The target is YyaC, a spore protease from Bacillota; the sequence shown may be just one domain of the protein. The binder is a nanobody.

Target sequence: MPAFKINHAIPDASDQIRNQIINLLSETVSNRPLLVVCIGTDRSTGDSLGPLAGSRLQTLLPDGDCPVYGTLENPVHAVNLADTLQSIQQLYHNPCIIAIDACLGQLNSVGMISVASGPLRPGAGVNKNLPEIGDLHITGIVNVGGFMEYFVLQNTRLSLVMKMAECIAQTLAETLPVFLPAANRKDTRYKPVRFETNYLR

Starting nanobody: EVQLVESGGGLVQPGGSLRLSCAASDYTISDYLVGWYRQAPGKGREFVAAINWDSTTNYADSVKGRFTISRDNSKNTVYLQMNSLRAEDTAVYYCAALDVTENVKLYWGQGTQVTVSS

Structure prediction before any mutation:
Amino acid sequence: MPAFKINHAIPDASDQIRNQIINLLSETVSNRPLLVVCIGTDRSTGDSLGPLAGSRLQTLLPDGDCPVYGTLENPVHAVNLADTLQSIQQLYHNPCIIAIDACLGQLNSVGMISVASGPLRPGAGVNKNLPEIGDLHITGIVNVGGFMEYFVLQNTRLSLVMKMAECIAQTLAETLPVFLPAANRKDTRYKPVRFETNYLR
Amino acid sequence: EVQLVESGGGLVQPGGSLRLSCAASDYTISDYLVGWYRQAPGKGREFVAAINWDSTTNYADSVKGRFTISRDNSKNTVYLQMNSLRAEDTAVYYCAALDVTENVKLYWGQGTQVTVSS
């Protein structure tokens, strides 16, 4: 149920997406471990939004600051989603998950990025038992839905998907540090004489 | 602008056959994702069959084994061969084409009525 949609190509898209993410995470994160799960594969251009965003985000964030699952090299998809969620639950207590996926929508919504609270239910209709994922989700509308969906993802322009993935990744890289507590951010440029305790950026 | 014109609809008895045609106004239909939808009175449009540029095909479960989609690029036409027709196949059948060469564009034909009745 998206409450917010914006075209990735407008000049202030990143700022508006950032503000929406801040609003939603401020209500949700509450000192929980924060991580990102990007869903999709590179087997079709339309399904590659998640792994493209995940790969880019991983290069933009320092190691260990915010775990990113789902990249081009190590994708998260229908076959391994349940196992991936199990591994996350074993490693993190009560994690706050931002889920990222491509979706199909109305023709006039193609190119829009949606940000909403609550989980998404990833995947096409081929696996009806996929778990819900995320405390909030970001979706990119990469092509028209309700129209020959079996083929439409491979008929999706990579140039659009890459622009949307870059927008999402850059925005997250600029936004997530606001919510990473000092204990979760291993930023050695910050050389305090003693350990930090609860403070906000 | 592409125009799609359907033909071949009509009245047919259960168990009968019809062949629908979708002719495009320009010669680029071979590059599009093309397919058929149908709409019974008071219902939404329902996917029937699609053919991709590489001639791979996909069908709704309700028509698999009875309907065949094909393409003749020399005539700029896509066909739907409908065999073993049933009353529930009664609908207006629409041809649709998706053009993604620059901006996504979706084209619909005017529809052709198929009526399966004794």

The site centers on a greasy stretch of the target: Phe147 and Met148 in a loop and Phe151 in a helix, with polar Asn155 and Arg157 nearby. Residues are numbered sequentially along each chain, not by an antibody scheme. All structures and binding effects here are computed, not measured. Every substitution is in the nanobody, and each mutant is compared with the parent, the best design so far.

## Mutant 1

What does Leu33Ile/Asn52Thr/Ala97Thr/Leu106Tyr do?

Prediction: Computed binding goes down sharply, and no reliable pose emerges. In the parent, Asn52 of CDR2 hydrogen-bonds to target Gln154 and Asn155. A shorter threonine may not reach them, but any of the four substitutions could contribute.

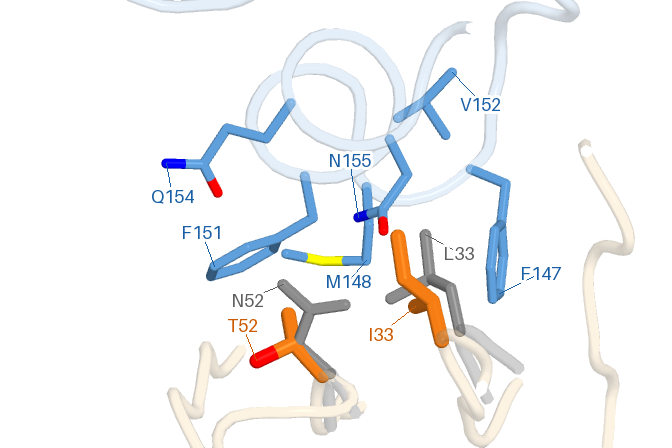
Leu33Ile and Asn52Thr near target Met148, Phe151, Gln154 and Asn155, with old side chains gray, new ones orange and target residues blue. Each close-up shows one of several predicted models, with close polar atoms joined by dashes; a bond that most other predictions lack is treated as absent in the text.

## Mutant 2

How does Asn58His fare alone?

Prediction: It is tolerated, with computed binding essentially unchanged. Both side chains at this CDR2 position rest against target Tyr150 and Phe151, so the ring appears to fit without adding partners. The parent stays.

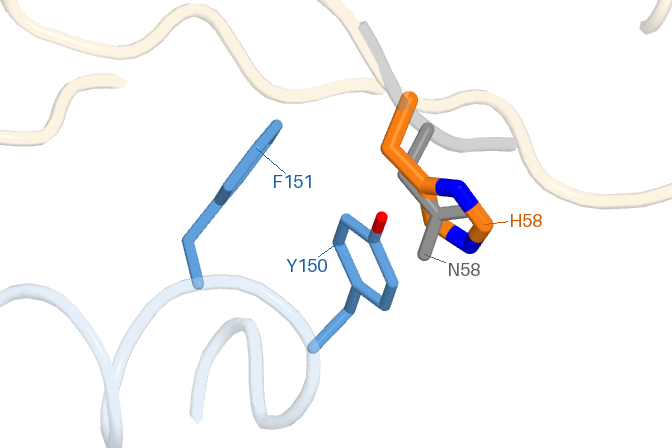
Asn58His beside target Tyr150 and Phe151.

## Mutant 3

What follows from Gly35Phe/Asn52Ile/Val104Trp?

Prediction: This is a far poorer predicted binder, with no dependable placement. Binder Gly35 only grazes target Met148, yet there may be no room for a ring. Isoleucine also gives up the hydrogen bonds of Asn52, and tryptophan adds considerable bulk where Val104 meets target Leu107.

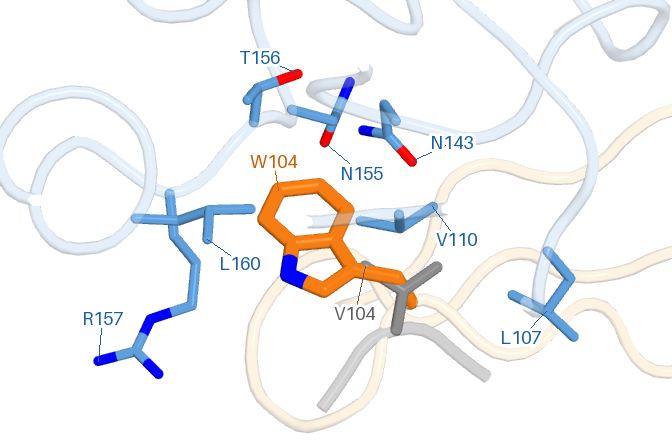
Val104Trp laid onto the parent's pose, near target Leu107, Val110 and Leu160.

## Mutant 4

Now consider Ile29Leu/Ser55Asp/Thr56Ile/Asn58Pro. Which way does it go?

Prediction: The modelled interface deteriorates, and the pose is uncertain. Binder Ile29 and Ser55 have no lasting target contacts, whereas Thr56 and Asn58 both touch target Phe151. Proline restricts the backbone and might distort this part of CDR2.

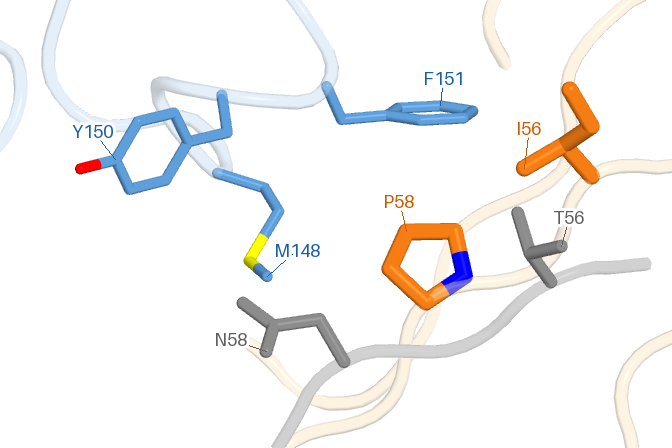
Asn58Pro and Thr56Ile near target Met148, Tyr150 and Phe151.

## Mutant 5

What about Val34Ile/Thr57Tyr/Val104Tyr/Leu106Phe?

Prediction: The set is predicted to be severely damaging. In the parent's CDR3, Val104 meets target Leu107 and Leu106 meets target Phe147; the other two positions hardly touch the target. All four side chains grow, so crowding is plausible, though there is no trustworthy pose to confirm it.

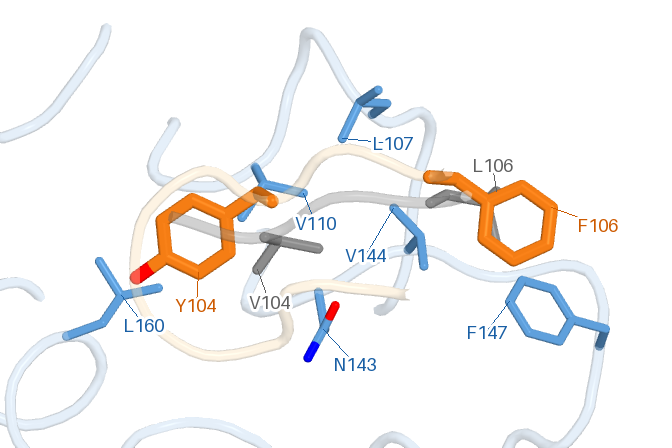
Val104Tyr and Leu106Phe near target Leu107, Val110 and Phe147.

## Mutant 6

How does the interface respond to Gly35Leu/Thr56Arg/Leu98Ile/Glu102Gly?

Prediction: Computed binding falls steeply, leaving no credible pose. Binder Leu98 lies against target Val144 and Phe147, and isoleucine's different branching may spoil that fit. Position 35 again gains bulk, while glycine at 102 could loosen a backbone that hydrogen-bonds to target Arg157.

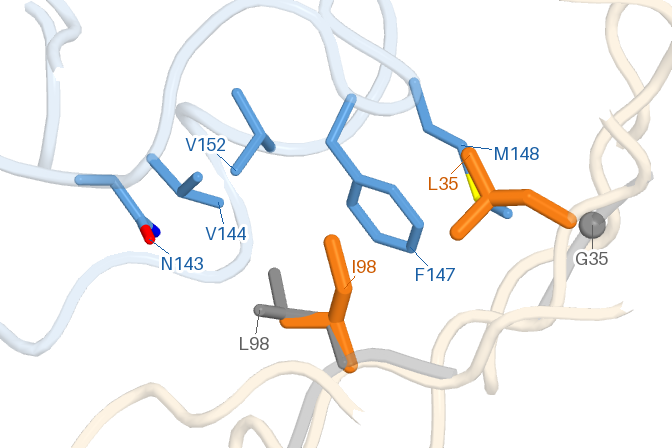
Leu98Ile and Gly35Leu on the parent's pose, near target Val144, Phe147 and Met148.

## Mutant 7

What is the effect of Ala97Ser/Leu98Phe/Val100Asn/Leu106Gln?

Prediction: The modelled interface deteriorates badly, and the nanobody has no settled position. Both binder leucines contact target Phe147 in the parent. Making one larger and the other polar may undo the hydrophobic packing around that ring.

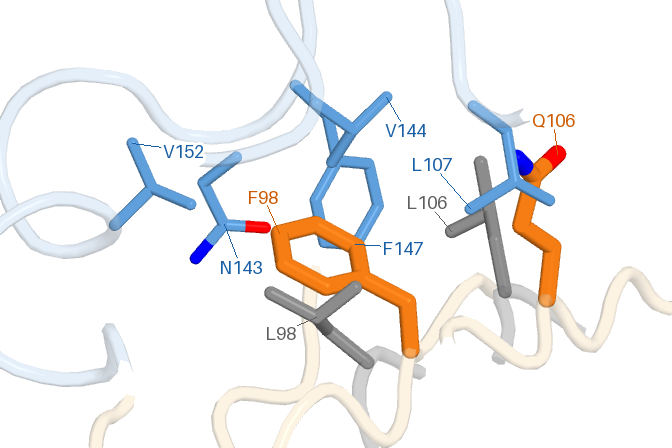
Leu98Phe and Leu106Gln on the parent's pose, near target Leu107, Val144 and Phe147.

## Mutant 8

Where does Leu33Tyr/Leu98Thr/Thr101Ala/Val104Ile lead?

Prediction: It gives a much poorer predicted binder, without a reliable pose. Leu33 of CDR1 sits against target Met148 and Phe151, where tyrosine may be too large. Threonine at 98 offers less greasy surface to target Val144 and Phe147. Neither effect is isolated.

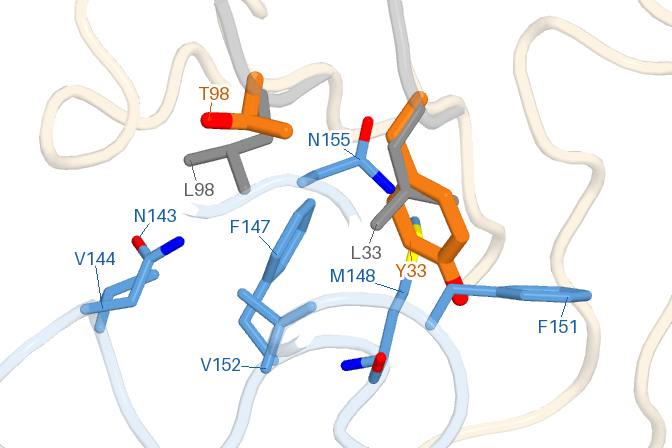
Leu33Tyr and Leu98Thr on the parent's pose, near target Val144, Phe147, Met148 and Phe151.

## Mutant 9

And Thr57Val/Ala97Thr/Leu98Pro?

Prediction: Computed binding drops a long way, and placement is uncertain. Binder Thr57 and Ala97 only brush the target, making Leu98 the natural suspect. Proline removes both its long side chain and its backbone NH.

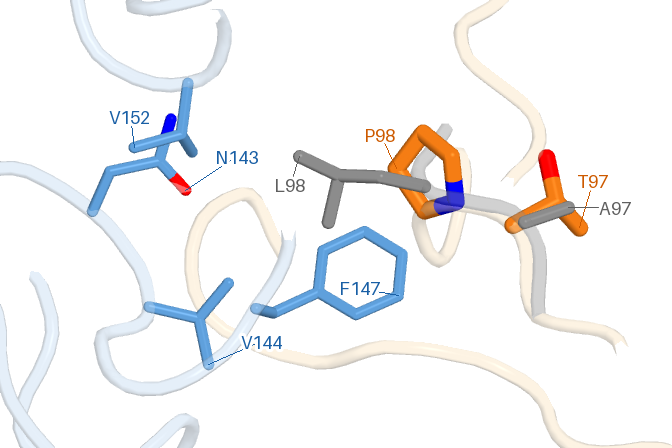
Leu98Pro and Ala97Thr on the parent's pose, near target Val144, Phe147 and Val152.

## Mutant 10

What happens with Ala50Phe/Ala97Arg/Leu98Phe?

Prediction: This combination is predicted to be highly damaging, and no convincing pose forms. The small methyl of binder Ala50 already touches target Met148 and Phe151, so a ring could push them away. The two CDR3 substitutions add further bulk, and a charge, near target Phe147.

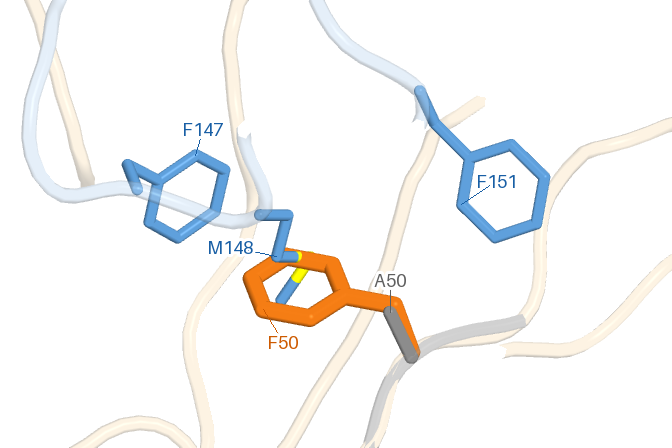
Ala50Phe on the parent's pose, near target Phe147, Met148 and Phe151.

## Mutant 11

How does Leu33Ile/Asn58Ser/Val104Asn compare with the parent?

Prediction: It is a poorer predicted binder, with a doubtful pose. Serine has less surface to offer target Tyr150 and Phe151, and asparagine puts a polar group where valine meets target Leu107. The role of Ile33 cannot be separated from these.

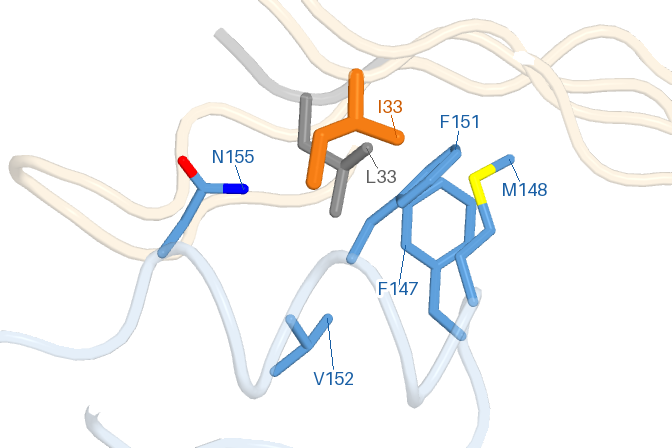
Leu33Ile near target Met148, Phe151, Val152 and Asn155.

## Mutant 12

What does Thr56Val do by itself?

Prediction: Computed binding goes down, and the pose becomes unreliable. Binder Thr56 touches target Phe151, and valine has nearly the same shape, with a methyl in place of the hydroxyl. The contacts do not explain the loss.

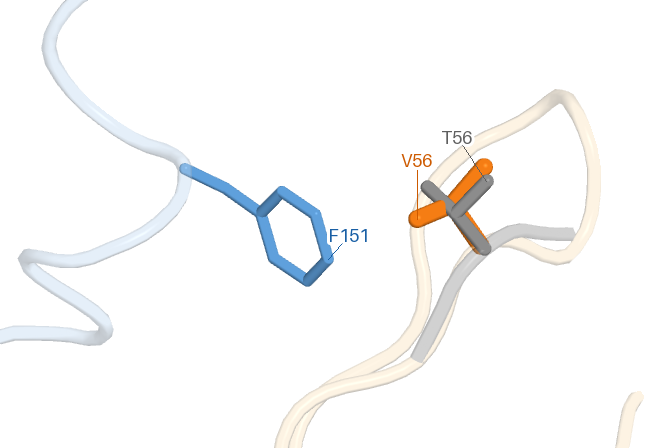
Thr56Val on the parent's pose, beside target Phe151.

## Mutant 13

What comes of Leu33Ile/Asn58His/Val100Gln/Leu106Ile?

Prediction: The modelled interface improves, and this mutant becomes the parent. Binder Gln100 keeps valine's contact with target Asn155 and adds a hydrogen bond to target Asn143, suggesting that a longer polar side chain suits this spot. Ile33 retains target Met148 and Phe151 and adds Asn155; Ile106 retains target Phe147 and adds Val144. His58 keeps its predecessor's partners.

Elsewhere, binder Trp53 gains a hydrogen bond to target Asn155, while binder Phe47 loses target Met148 and the Glu102 backbone loses its bond to target Arg157. No single substitution can claim the gain. Ile33 also appears in two poorer mutants, so company matters.

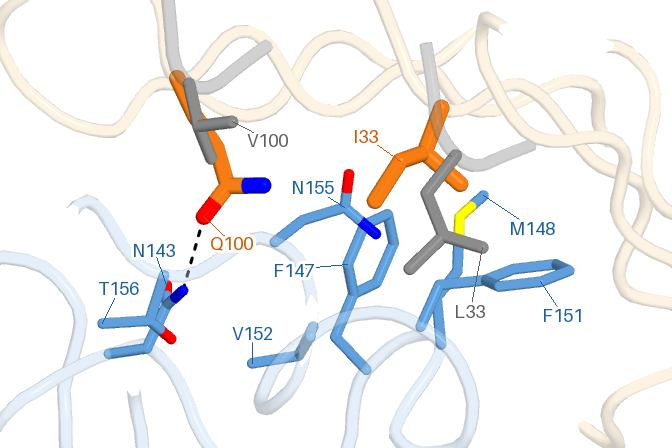
Leu33Ile and Val100Gln near target Asn143, Met148, Phe151 and Asn155.

## Mutant 14

What should we expect from Asp54Gly?

Prediction: Computed binding goes up substantially, and Gly54 is carried forward. Neither residue at this CDR2 position holds a target contact, so the effect looks indirect. Glycine removes a charge and permits more backbone angles, perhaps letting the loop settle.

Binder Phe47 and Thr56 regain contact with target Met148 and Phe151, respectively, and Trp53 trades its hydrogen bond to target Asn155 for packing. Binder Tyr37 stops packing against target Met148, as does Gln100 against target Asn155. These exchanges alone do not account for so large a gain.

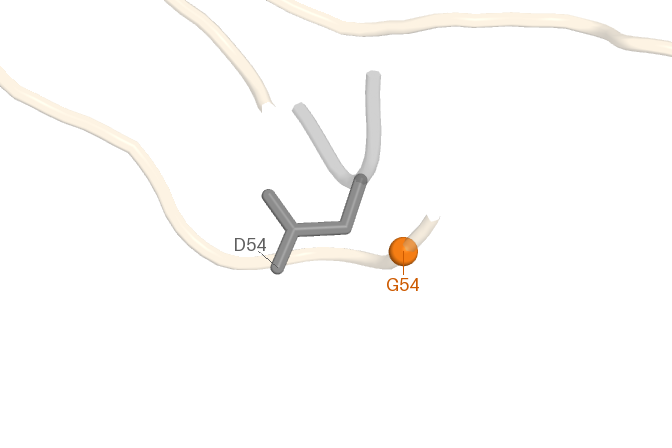
Asp54Gly, with no target residue close enough to be drawn.

## Mutant 15

How does Thr56Ala/Asn103Pro/Val104Phe turn out?

Prediction: The trio is predicted to be advantageous and gives the new parent. Binder Val104 touches target Leu107 and Val110; Phe104 leaves Leu107, keeps Val110 and reaches Asn143 and Leu160. Ala56 still meets target Phe151, so that contact needs no hydroxyl. Pro103 has no steady target contact but may stiffen CDR3.

Binder Glu102 now hydrogen-bonds to target His8 and lies against Leu160, while binder Leu98 loses target Phe147 and Gln100 loses a backbone hydrogen bond with target Arg157. The ring at 104 plausibly helps, but it is never tested alone, and tryptophan and tyrosine there belong to much poorer mutants.

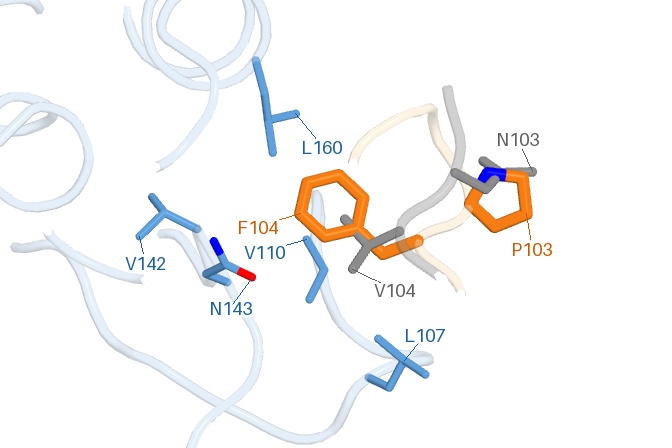
Val104Phe and Asn103Pro near target Leu107, Val110, Asn143 and Leu160.

## Mutant 16

What does Gly35Asp/Ala50Met/Ile106Arg bring?

Prediction: The modelled interface deteriorates greatly, with no dependable pose. Binder Ile106 contacts target Leu107 and Phe147, and Gly35 lies by target Met148, so two charges arrive in greasy surroundings. Methionine may also overfill the space at binder position 50.

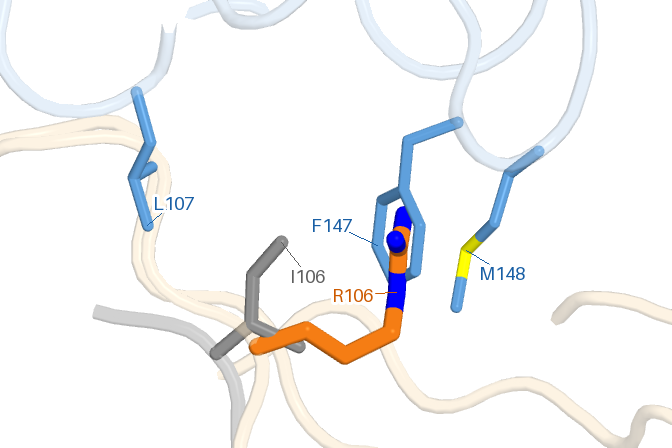
Ile106Arg on the parent's pose, near target Leu107, Phe147 and Met148.

## Mutant 17

What is the result of Leu98Asp alone?

Prediction: It yields a far poorer predicted binder that cannot be placed reliably. In this parent, Leu98 rests on target Val152. Aspartate probably sacrifices that hydrophobic contact and pays to bury a charge.

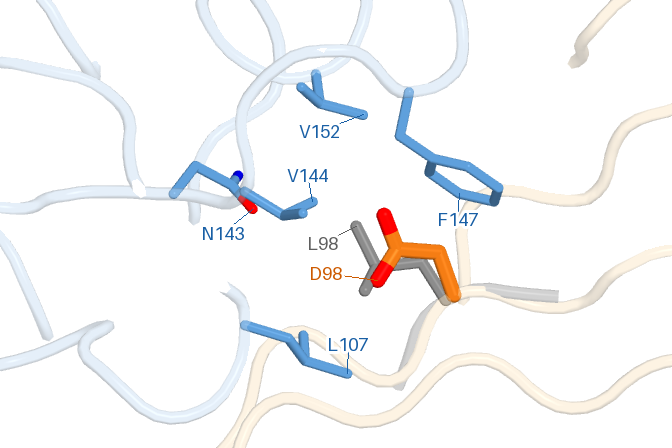
Leu98Asp on the parent's pose, near target Val144, Phe147 and Val152.

## What the target wants

The best design is mutant 15, a far better predicted binder than the start, with a confidently modelled interface. It carries Leu33Ile/Asp54Gly/Thr56Ala/Asn58His/Val100Gln/Asn103Pro/Val104Phe/Leu106Ile.

Final nanobody: EVQLVESGGGLVQPGGSLRLSCAASDYTISDYIVGWYRQAPGKGREFVAAINWGSATHYADSVKGRFTISRDNSKNTVYLQMNSLRAEDTAVYYCAALDQTEPFKIYWGQGTQVTVSS

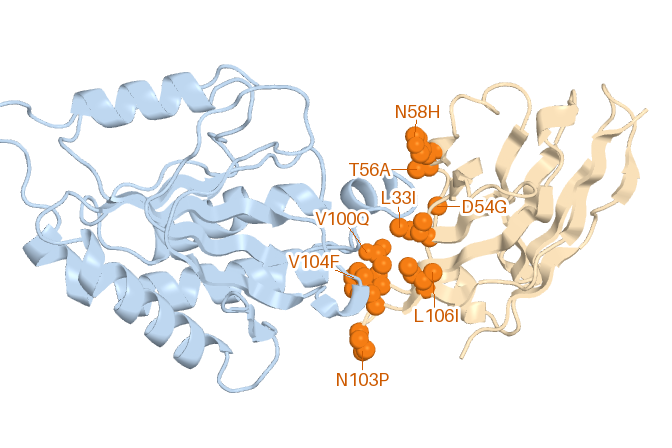
The whole final complex, with the target pale blue, the binder pale orange and side chains that differ from the start as orange spheres.

The predictions favor close, mostly hydrophobic cover for the target's central patch. Binder Tyr37, Ala96, Ile106 and Trp108 surround target Phe147, while binder Ile33, Phe47, Ala50 and Ala56 between them cover target Met148 and Phe151. Binder position 98 appears to need leucine, here against target Val152: every mutant replacing it fares much worse, though only aspartate is tested alone.

Around that patch, the models favor polar partners. Binder Asn52 hydrogen-bonds to target Asn155, His58 to target Glu149, and Gln100 to target Asn143 and the backbone of Asn155 and Arg157. Binder Glu102 bonds to target His8 and forms a salt bridge with target Lys163. Phenylalanine at binder 104 fits against target Val110 and Leu160, and glycine at 54 gives the only predicted gain traceable to one substitution.

The predictions argue against a charge at binder 98 and valine at 56. Less firmly, since these changes come in groups, they discourage enlarging Gly35 or Ala50, replacing Asn52, and putting aromatic or polar side chains at 106.